# Fitting an antibody to a charged helical surface

The site on this bacterial TfoX/Sxy family protein mixes acidic and basic side chains with small patches of alanine and leucine. A binder has to cover the nonpolar patches while replacing the water it strips from their charged neighbours.

Target: MSEDRMPVARLRNLGPKSAMMLAEAGIRTIAELRLLGAAKAYRRVKDKASLNLLWAIAAGLEDRDWRDLDADEKASLLAQIRRLG

Starting antibody Fv: VH: EVQLVQSGAEVKKPGASVKVSCKASGYTFTYYAMHWVRQAPGQGLEWIGYINARSGRTTYARKFQGRVTMTADTSTSTVYMELSSLRSEDTAVYYCARTQHIMGNAILYWGQGTLVTVSS VL: DVQVTQSPSSLSASVGDRVTITCRSSQSIDEEDLDDGLSWYLHKPGKAPQLLIYENSLLKSGVPDRFSGSGSGTDFTLTISSLQPEDFATYYCQQKRNGILTFGQGTKVEIK

Modelled complex:
């Protein structure tokens, strides 16, 4: 099925707990998550979630294991979080 | 393991067209735009445009509007850049390029470059 | 349209010199547009450009720490604290904005 209807829990690295946090922030489908991107999505839930969720979203949107993100990728994502405030 | 492998050097006459290919591997092709950048001898880096590999949507630099066409073939993970009505000033090395990550603003991955020579 | 101007266009320097290259953009970095950002590249003939600095000031892994980037808004600086023989090259800044890449015209760093 297209990403328009696919729940965020179906994204690689995500599950029911992360899906509930994202849903409470208005992010329910993989298409919505992809439109926002990892940094903006994480910003909406950062008061409830650890950086592991940021890694999980960013890698999942690329269909990668979150443990495979390298130091530069993580630094870039953290810089983006810092920019967003 | 991200790799961008481009087609070989081309020699063309003025007025002809050239089509350069860029085969991507090591990542999900449809998740990234592909940029094209060139450098003429003695000149700086010049952005030509990009193509969204999923939708096929393109944006071209004003200088190239009307002469450049970019296409993507998702079945082979290959992007093509065609430049028409070639002139000697189009002699350059042409690169395909991709950002560091989906939401990144920096280019990290570059093809090896394709020399296009336009001579009469 | 974003315009990016580098200064100087070229310079002559000796090994060990401190080198400073500046980049000015016609449009300030939009902090809410994560597609908007400033990068620095090293380019040698026959090779693809090499990323040095991304997100305005972050040093790419594997790039020597004699390279640093600073600046914000419209004004950015690349500094090489002690020039090495391998650093003789052309340097480009680049702003990405709304998917569009805009390169500075380049700064050629030549041996004195």

All complexes here are computer models, so the binding outcomes are predictions too, not measurements. H: and L: mark the antibody's heavy and light chains, unprefixed residues belong to the target, and numbering is sequential along each chain. Each step mutates the parent, the best design so far.

## Step 1: H:Gln100Ser/H:His101Ile/L:Asp35Asn

In CDR-H3, H:Gln100 grazes Asp72, Glu73 and Ser76, while H:His101 hydrogen-bonds to Ser76. L:Asp35 in CDR-L1 has no lasting contact. Our model estimates that these mutations greatly boost binding, and the variant becomes the parent.

Of the new residues, only H:Ile101 even brushes the target, at Gln80. Its neighbour H:Ile102, however, leaves Leu61, gains packing against Ala58 and Glu73, and trades a backbone hydrogen bond to Glu62 for one to Ser76. The benefit may come from reseating the loop.

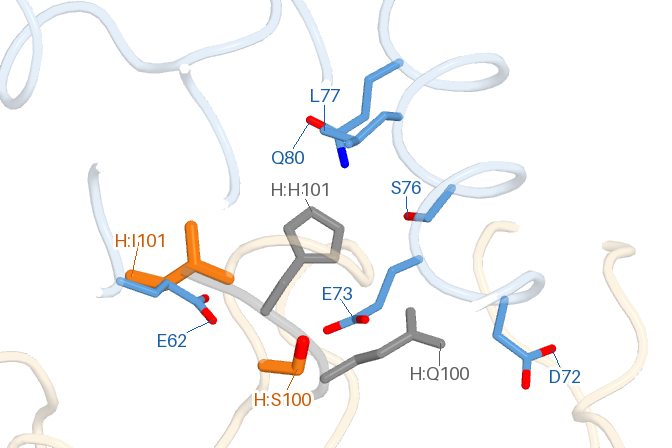
H:His101Ile/H:Gln100Ser near Ser76 and Gln80, with old side chains gray, new ones orange and target residues blue. The close-ups each come from a single predicted structure, whose polar contacts are dashed; the discussion ignores those that don't recur across predictions.

## Step 2: H:Tyr32Phe/H:Ile101Val/L:Lys60Arg

H:Tyr32 in CDR-H1 hydrogen-bonds to Glu62, H:Ile101 brushes Gln80, and L:Lys60 in CDR-L2 forms a salt bridge with Asp72. With these mutations, predicted binding suffers.

The antibody shifts, and none of the new residues holds a contact. Phenylalanine lacks the hydroxyl that bonded to Glu62, and arginine may keep lysine's charge without matching its geometry.

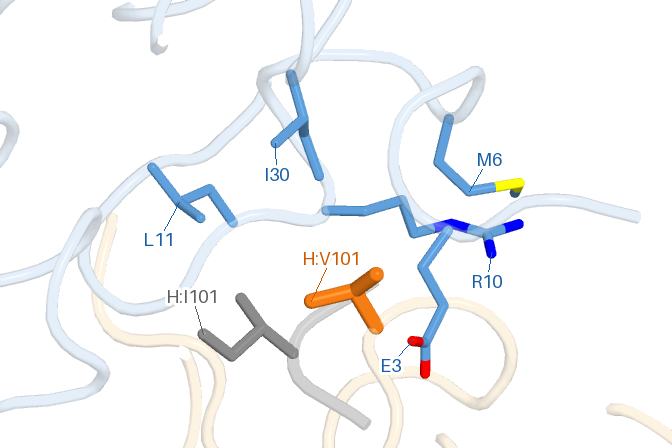
H:Ile101Val near Met6 and Arg10, with the parent laid onto the new pose.

## Step 3: H:Tyr32Lys/H:Ile102Tyr/L:Lys60Arg

H:Ile102 nestles among Ala58, Glu62, Glu73 and Leu77, while H:Tyr32 and L:Lys60 hold Glu62 and Asp72. Binding of this variant is expected to fall sharply relative to the parent.

No reliable arrangement of the complex emerges. Tyrosine may be too large for the isoleucine's niche, though either accompanying mutation could contribute.

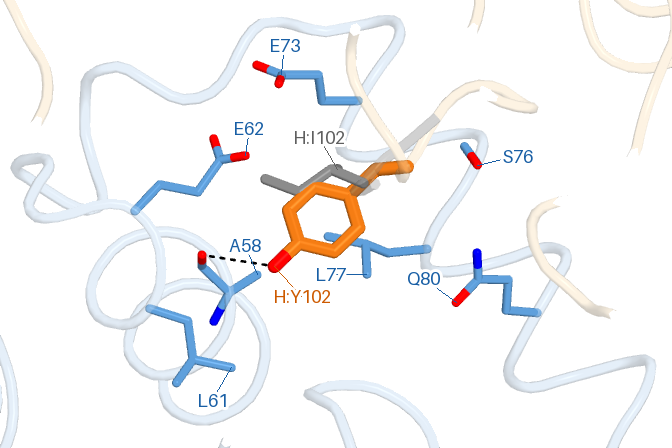
H:Ile102Tyr with Ala58, Glu62, Glu73 and Leu77.

## Step 4: L:Leu58Lys/L:Lys60Asn/L:Ser61Asn

Along CDR-L2, L:Leu58 rests against Ala75, L:Lys60 pairs with Asp72, and L:Ser61 hydrogen-bonds to that same aspartate. The predicted outcome for target engagement is a large loss.

The antibody's placement becomes uncertain. Putting a charge against alanine's methyl group while removing Asp72's counter-charge is plausibly costly.

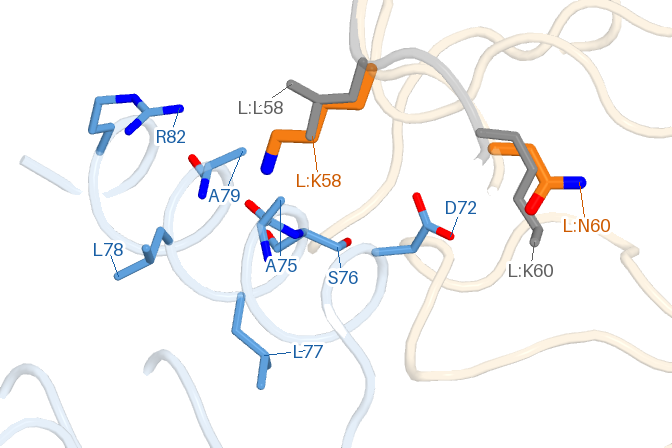
L:Leu58Lys/L:Lys60Asn laid onto the parent's pose, near Asp72 and Ala75.

## Step 5: H:Thr99Ile/H:Ser100Glu/L:Asn35Asp

None of these CDR-H3 and CDR-L1 residues touches the target consistently. The variant's affinity is estimated to be far lower than the parent's.

The model finds no convincing complex, and direct contacts do not explain why. Two added carboxylates might be unwelcome near the site's acidic residues.

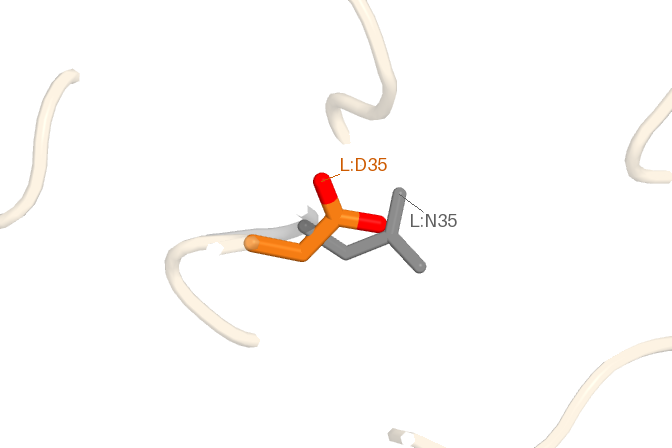
L:Asn35Asp laid onto the parent's pose, with no target residue close enough to draw.

## Step 6: H:Met103His/L:Leu59His/L:Ser61Asn

H:Met103 lies against Asp72 and Glu73. L:Leu59 grazes Asp72, and L:Ser61 hydrogen-bonds to it. Our model estimates that the mutations greatly diminish binding.

New contacts cannot be assigned with confidence. All three positions border Asp72, where rigid rings and a longer amide may fit poorly.

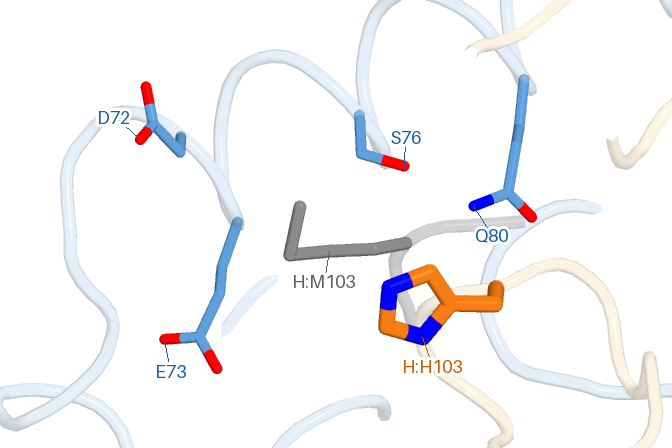
H:Met103His with Asp72, Glu73 and Ser76.

## Step 7: H:Met103Asn/H:Gly104Leu/L:Tyr54His

H:Met103 covers Asp72 and Glu73, and H:Gly104 skims Ser76 and Gln80. The framework residue L:Tyr54 hydrogen-bonds to both the backbone and side chain of Asp72. Here, predicted binding suffers badly.

All three replacements make only glancing contacts, and L:Ser61 loses a hydrogen bond to Asp72. New backbone bonds from CDR-L1 to Arg83 apparently cannot compensate.

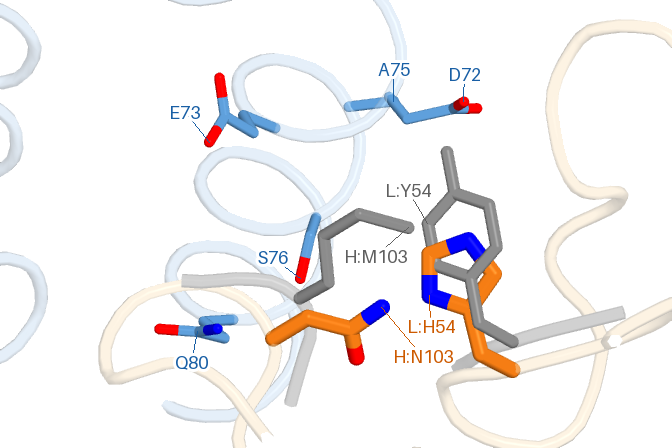
L:Tyr54His/H:Met103Asn with Asp72, Glu73, Ser76 and Gln80.

## Step 8: H:Ile101His/H:Ile102Met/H:Met103Arg

H:Ile101 brushes Gln80, H:Ile102 fills its niche by Ala58 and Leu77, and H:Met103 covers Asp72 and Glu73. With all three replaced, binding is expected to decrease steeply.

The complex has no dependable geometry. Arginine looks suited to the nearby acids, but any attraction seems outweighed by disturbed loop packing.

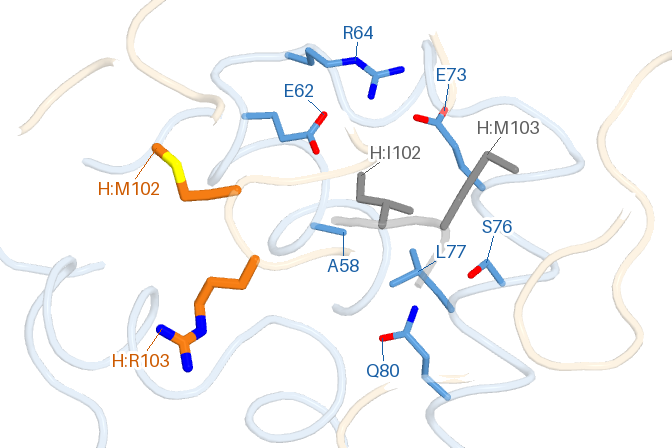
H:Ile102Met/H:Met103Arg laid onto the parent's pose, near Glu62, Glu73 and Leu77.

## Step 9: H:Tyr31Val/H:Tyr32Arg/H:Ile102Gln

H:Tyr31 leans on Leu61 and Glu62, and both H:Tyr32 and H:Ile102 also touch that glutamate. The computed outcome for engagement is a large loss.

The model cannot place the antibody reliably. Glutamine brings a polar amide to a position that supplied nonpolar packing, and losing both tyrosines may compound the cost.

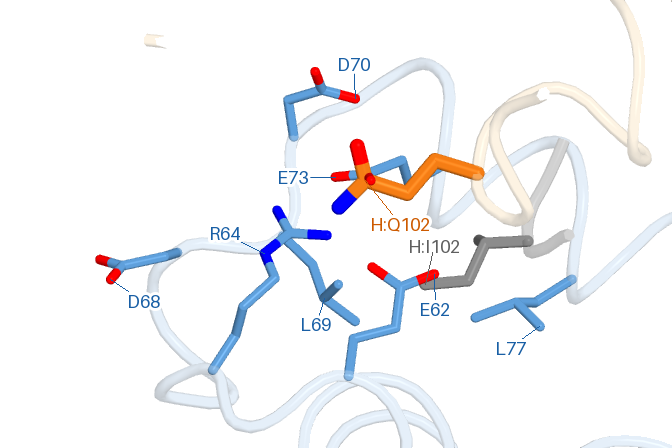
H:Ile102Gln laid onto the parent's pose, near Glu62, Glu73 and Leu77.

## Step 10: H:Tyr31Ser/H:Ala33Tyr/L:Leu34Gly

H:Tyr31 rests against Leu61 and Glu62, while H:Ala33 and L:Leu34 have no stable contacts in the parent. This variant's affinity is estimated to be higher, and it becomes the new parent.

H:Ser31 hydrogen-bonds to the Glu62 backbone, and nearby H:Thr28 gains packing against Asp63. H:Tyr33 makes no lasting contact, and L:Gly34 just grazes Lys40. The smaller serine may let CDR-H1 settle closer, although its effect cannot be separated from the other two.

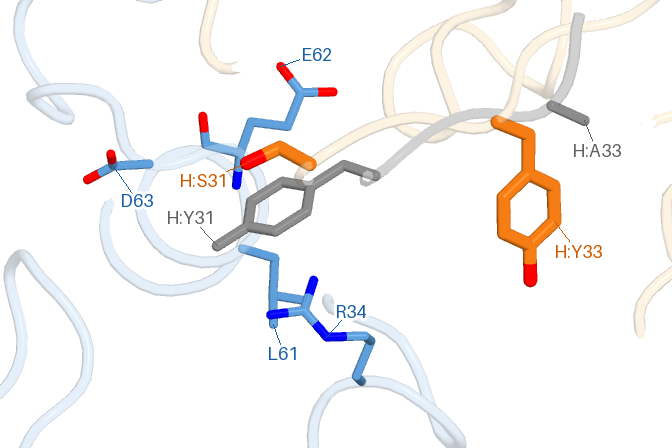
H:Tyr31Ser/H:Ala33Tyr with Arg34, Leu61, Glu62 and Asp63.

## Step 11: L:Gly37Asn/L:Lys60Val/L:Ser61Asp

L:Gly37 skims Arg83, while L:Lys60 and L:Ser61 both grip Asp72. Our model estimates that these mutations sharply weaken binding.

No trustworthy complex results. Removing a positive charge and adding a negative one beside Asp72 probably turns attraction into repulsion.

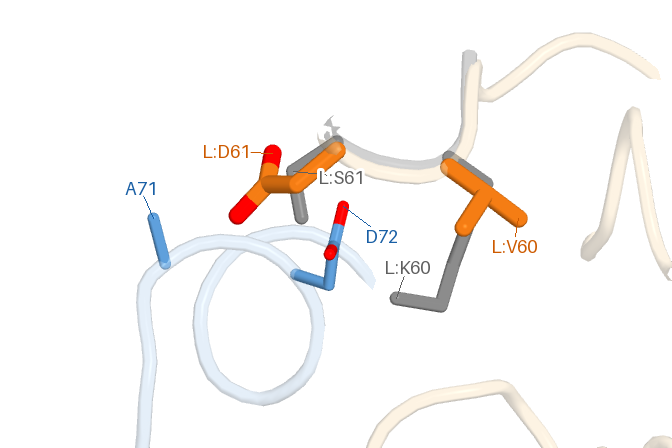
L:Ser61Asp/L:Lys60Val laid onto the parent's pose, near Ala71 and Asp72.

## Step 12: H:Tyr33Ser/H:Ile102Thr/L:Asp33Asn

H:Tyr33 has no regular partner, L:Asp33 brushes Lys40, and H:Ile102 occupies its niche with backbone bonds to Ser76 and Gln80. With this combination, modelled binding suffers greatly.

H:Thr102 gains a hydrogen bond to Glu73 but loses Glu62, Leu77 and Gln80, and H:Ser31 loses its bond to Glu62. Contacts at the other two mutated positions are unchanged. Threonine is branched like isoleucine but is probably too short to span the niche.

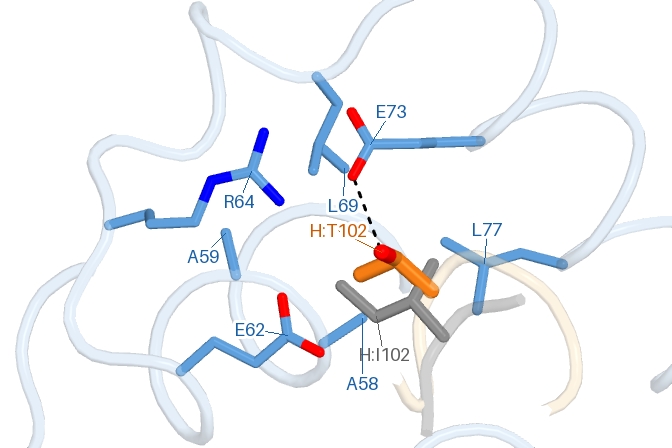
H:Ile102Thr with Ala58, Glu62, Glu73 and Leu77.

## Step 13: H:Ile102Trp/L:Gly37Gln/L:Ser61Tyr

H:Ile102 sits against Ala58 and Leu77, L:Gly37 skims Arg83, and L:Ser61 bonds to Asp72. Once all three are enlarged, binding is expected to drop far below the parent's.

The antibody's position is unresolved. Crowding is a likely cause, with tryptophan much broader than the isoleucine it replaces.

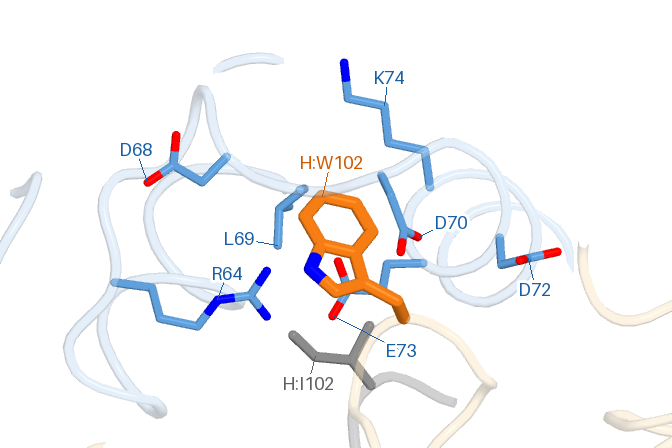
H:Ile102Trp laid onto the parent's pose, near Arg64, Leu69 and Glu73.

## Step 14: H:Thr28Ile/H:Arg54Asn/L:Glu55Asp

H:Thr28 hydrogen-bonds to Asp63, and H:Arg54 in CDR-H2 pairs with Glu3 while lying near the like-charged Arg34. L:Glu55 reaches Ser76, Ala79, Gln80 and Arg83. The predicted result for engagement is a large loss.

H:Ile28 only grazes Arg12, and H:Asn54 holds nothing. The shorter L:Asp55 keeps its Ser76 hydrogen bond and Arg83 salt bridge but misses Ala79 and Gln80. These losses seem to outweigh any relief of repulsion from Arg34.

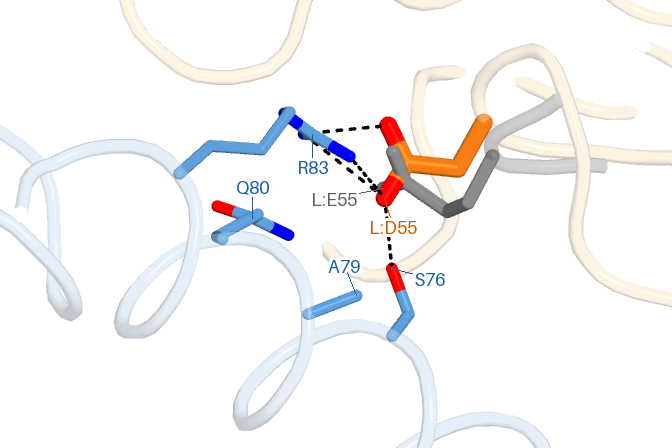
L:Glu55Asp with Ser76, Ala79, Gln80 and Arg83.

## Step 15: H:Tyr32Glu/H:Ile102Ser/H:Gly104Asn

H:Tyr32 bonds to Glu62, H:Ile102 fills its niche, and H:Gly104 skims Ser76 and Gln80. The variant's affinity is estimated to be lower than the parent's.

H:Glu32 loses contact, perhaps repelled by Glu62. H:Ser102 makes backbone bonds to Glu62, Ser76 and Gln80 but packs against Glu73 alone. New packing, including H:Asn104 on Gln80 and H:Ile101 on Leu61, may cushion the loss.

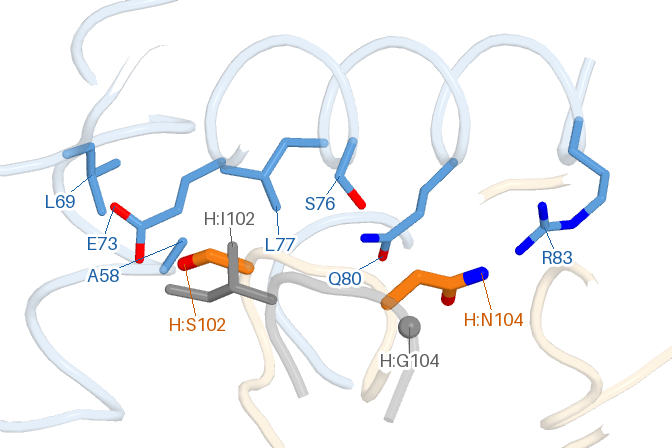
H:Ile102Ser/H:Gly104Asn with Glu73, Ser76, Leu77 and Gln80.

## Step 16: H:Arg54Gly/H:Ile102Thr/H:Gly104Asn

H:Arg54 pairs with Glu3, H:Ile102 reaches Ala58 and Leu77, and H:Gly104 lies lightly against Ser76 and Gln80. Our model estimates that the mutations greatly reduce binding.

No clear binding mode remains. Giving up a salt bridge and nonpolar packing together may leave too little to hold the antibody in place.

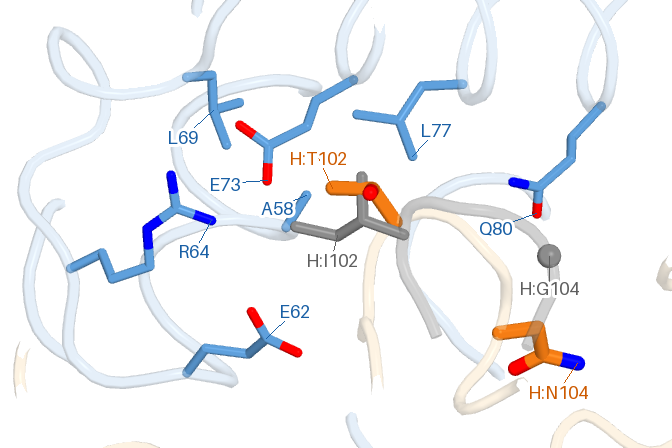
H:Ile102Thr/H:Gly104Asn with Ala58, Glu73, Leu77 and Gln80.

## The resulting design

The best design is the variant from step 10, predicted to bind far better than the start. It carries H:Gln100Ser/H:His101Ile/L:Asp35Asn together with H:Tyr31Ser/H:Ala33Tyr/L:Leu34Gly, and its interface is modelled with confidence.

Final sequence: VH: EVQLVQSGAEVKKPGASVKVSCKASGYTFTSYYMHWVRQAPGQGLEWIGYINARSGRTTYARKFQGRVTMTADTSTSTVYMELSSLRSEDTAVYYCARTSIIMGNAILYWGQGTLVTVSS VL: DVQVTQSPSSLSASVGDRVTITCRSSQSIDEEDGNDGLSWYLHKPGKAPQLLIYENSLLKSGVPDRFSGSGSGTDFTLTISSLQPEDFATYYCQQKRNGILTFGQGTKVEIK

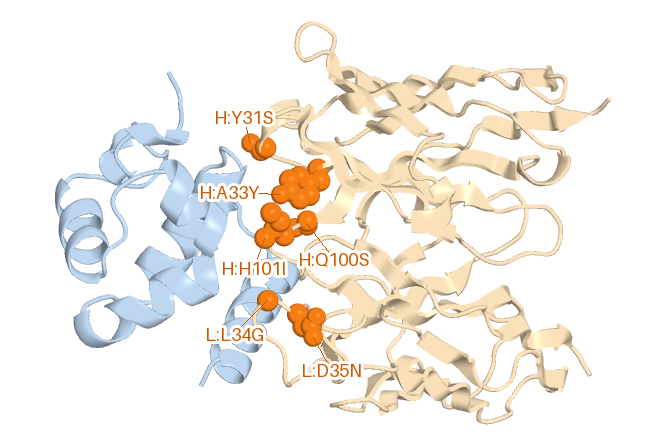
The final complex, with the target pale blue, the binder pale orange and side chains that differ from the start as orange spheres.

## What this target wants

Because mutations came in groups, preferences at single positions are inferences. At the centre, the predictions favor a medium-sized, branched, nonpolar side chain: H:Ile102 fits among Ala58, Glu62, Glu73 and Leu77, with flexible H:Met103 beside it.

Around that core, they favor hydrogen-bond donors facing the target's acids. L:Tyr54, L:Ser61 and positively charged L:Lys60 surround Asp72, while the hydroxyl-bearing H:Thr28, H:Ser31 and H:Tyr32 meet Glu62 and Asp63. Long charged side chains complete the interface, with L:Glu55 reaching Gln80 and Arg83, and H:Arg54 reaching Glu3.

The predictions argue against aromatic or polar replacements for H:Ile102, against acids beside Glu62 or Asp72, and against stripping Asp72 of its partners. Even conservative swaps deserve caution when they remove a hydroxyl or shorten a side chain's reach.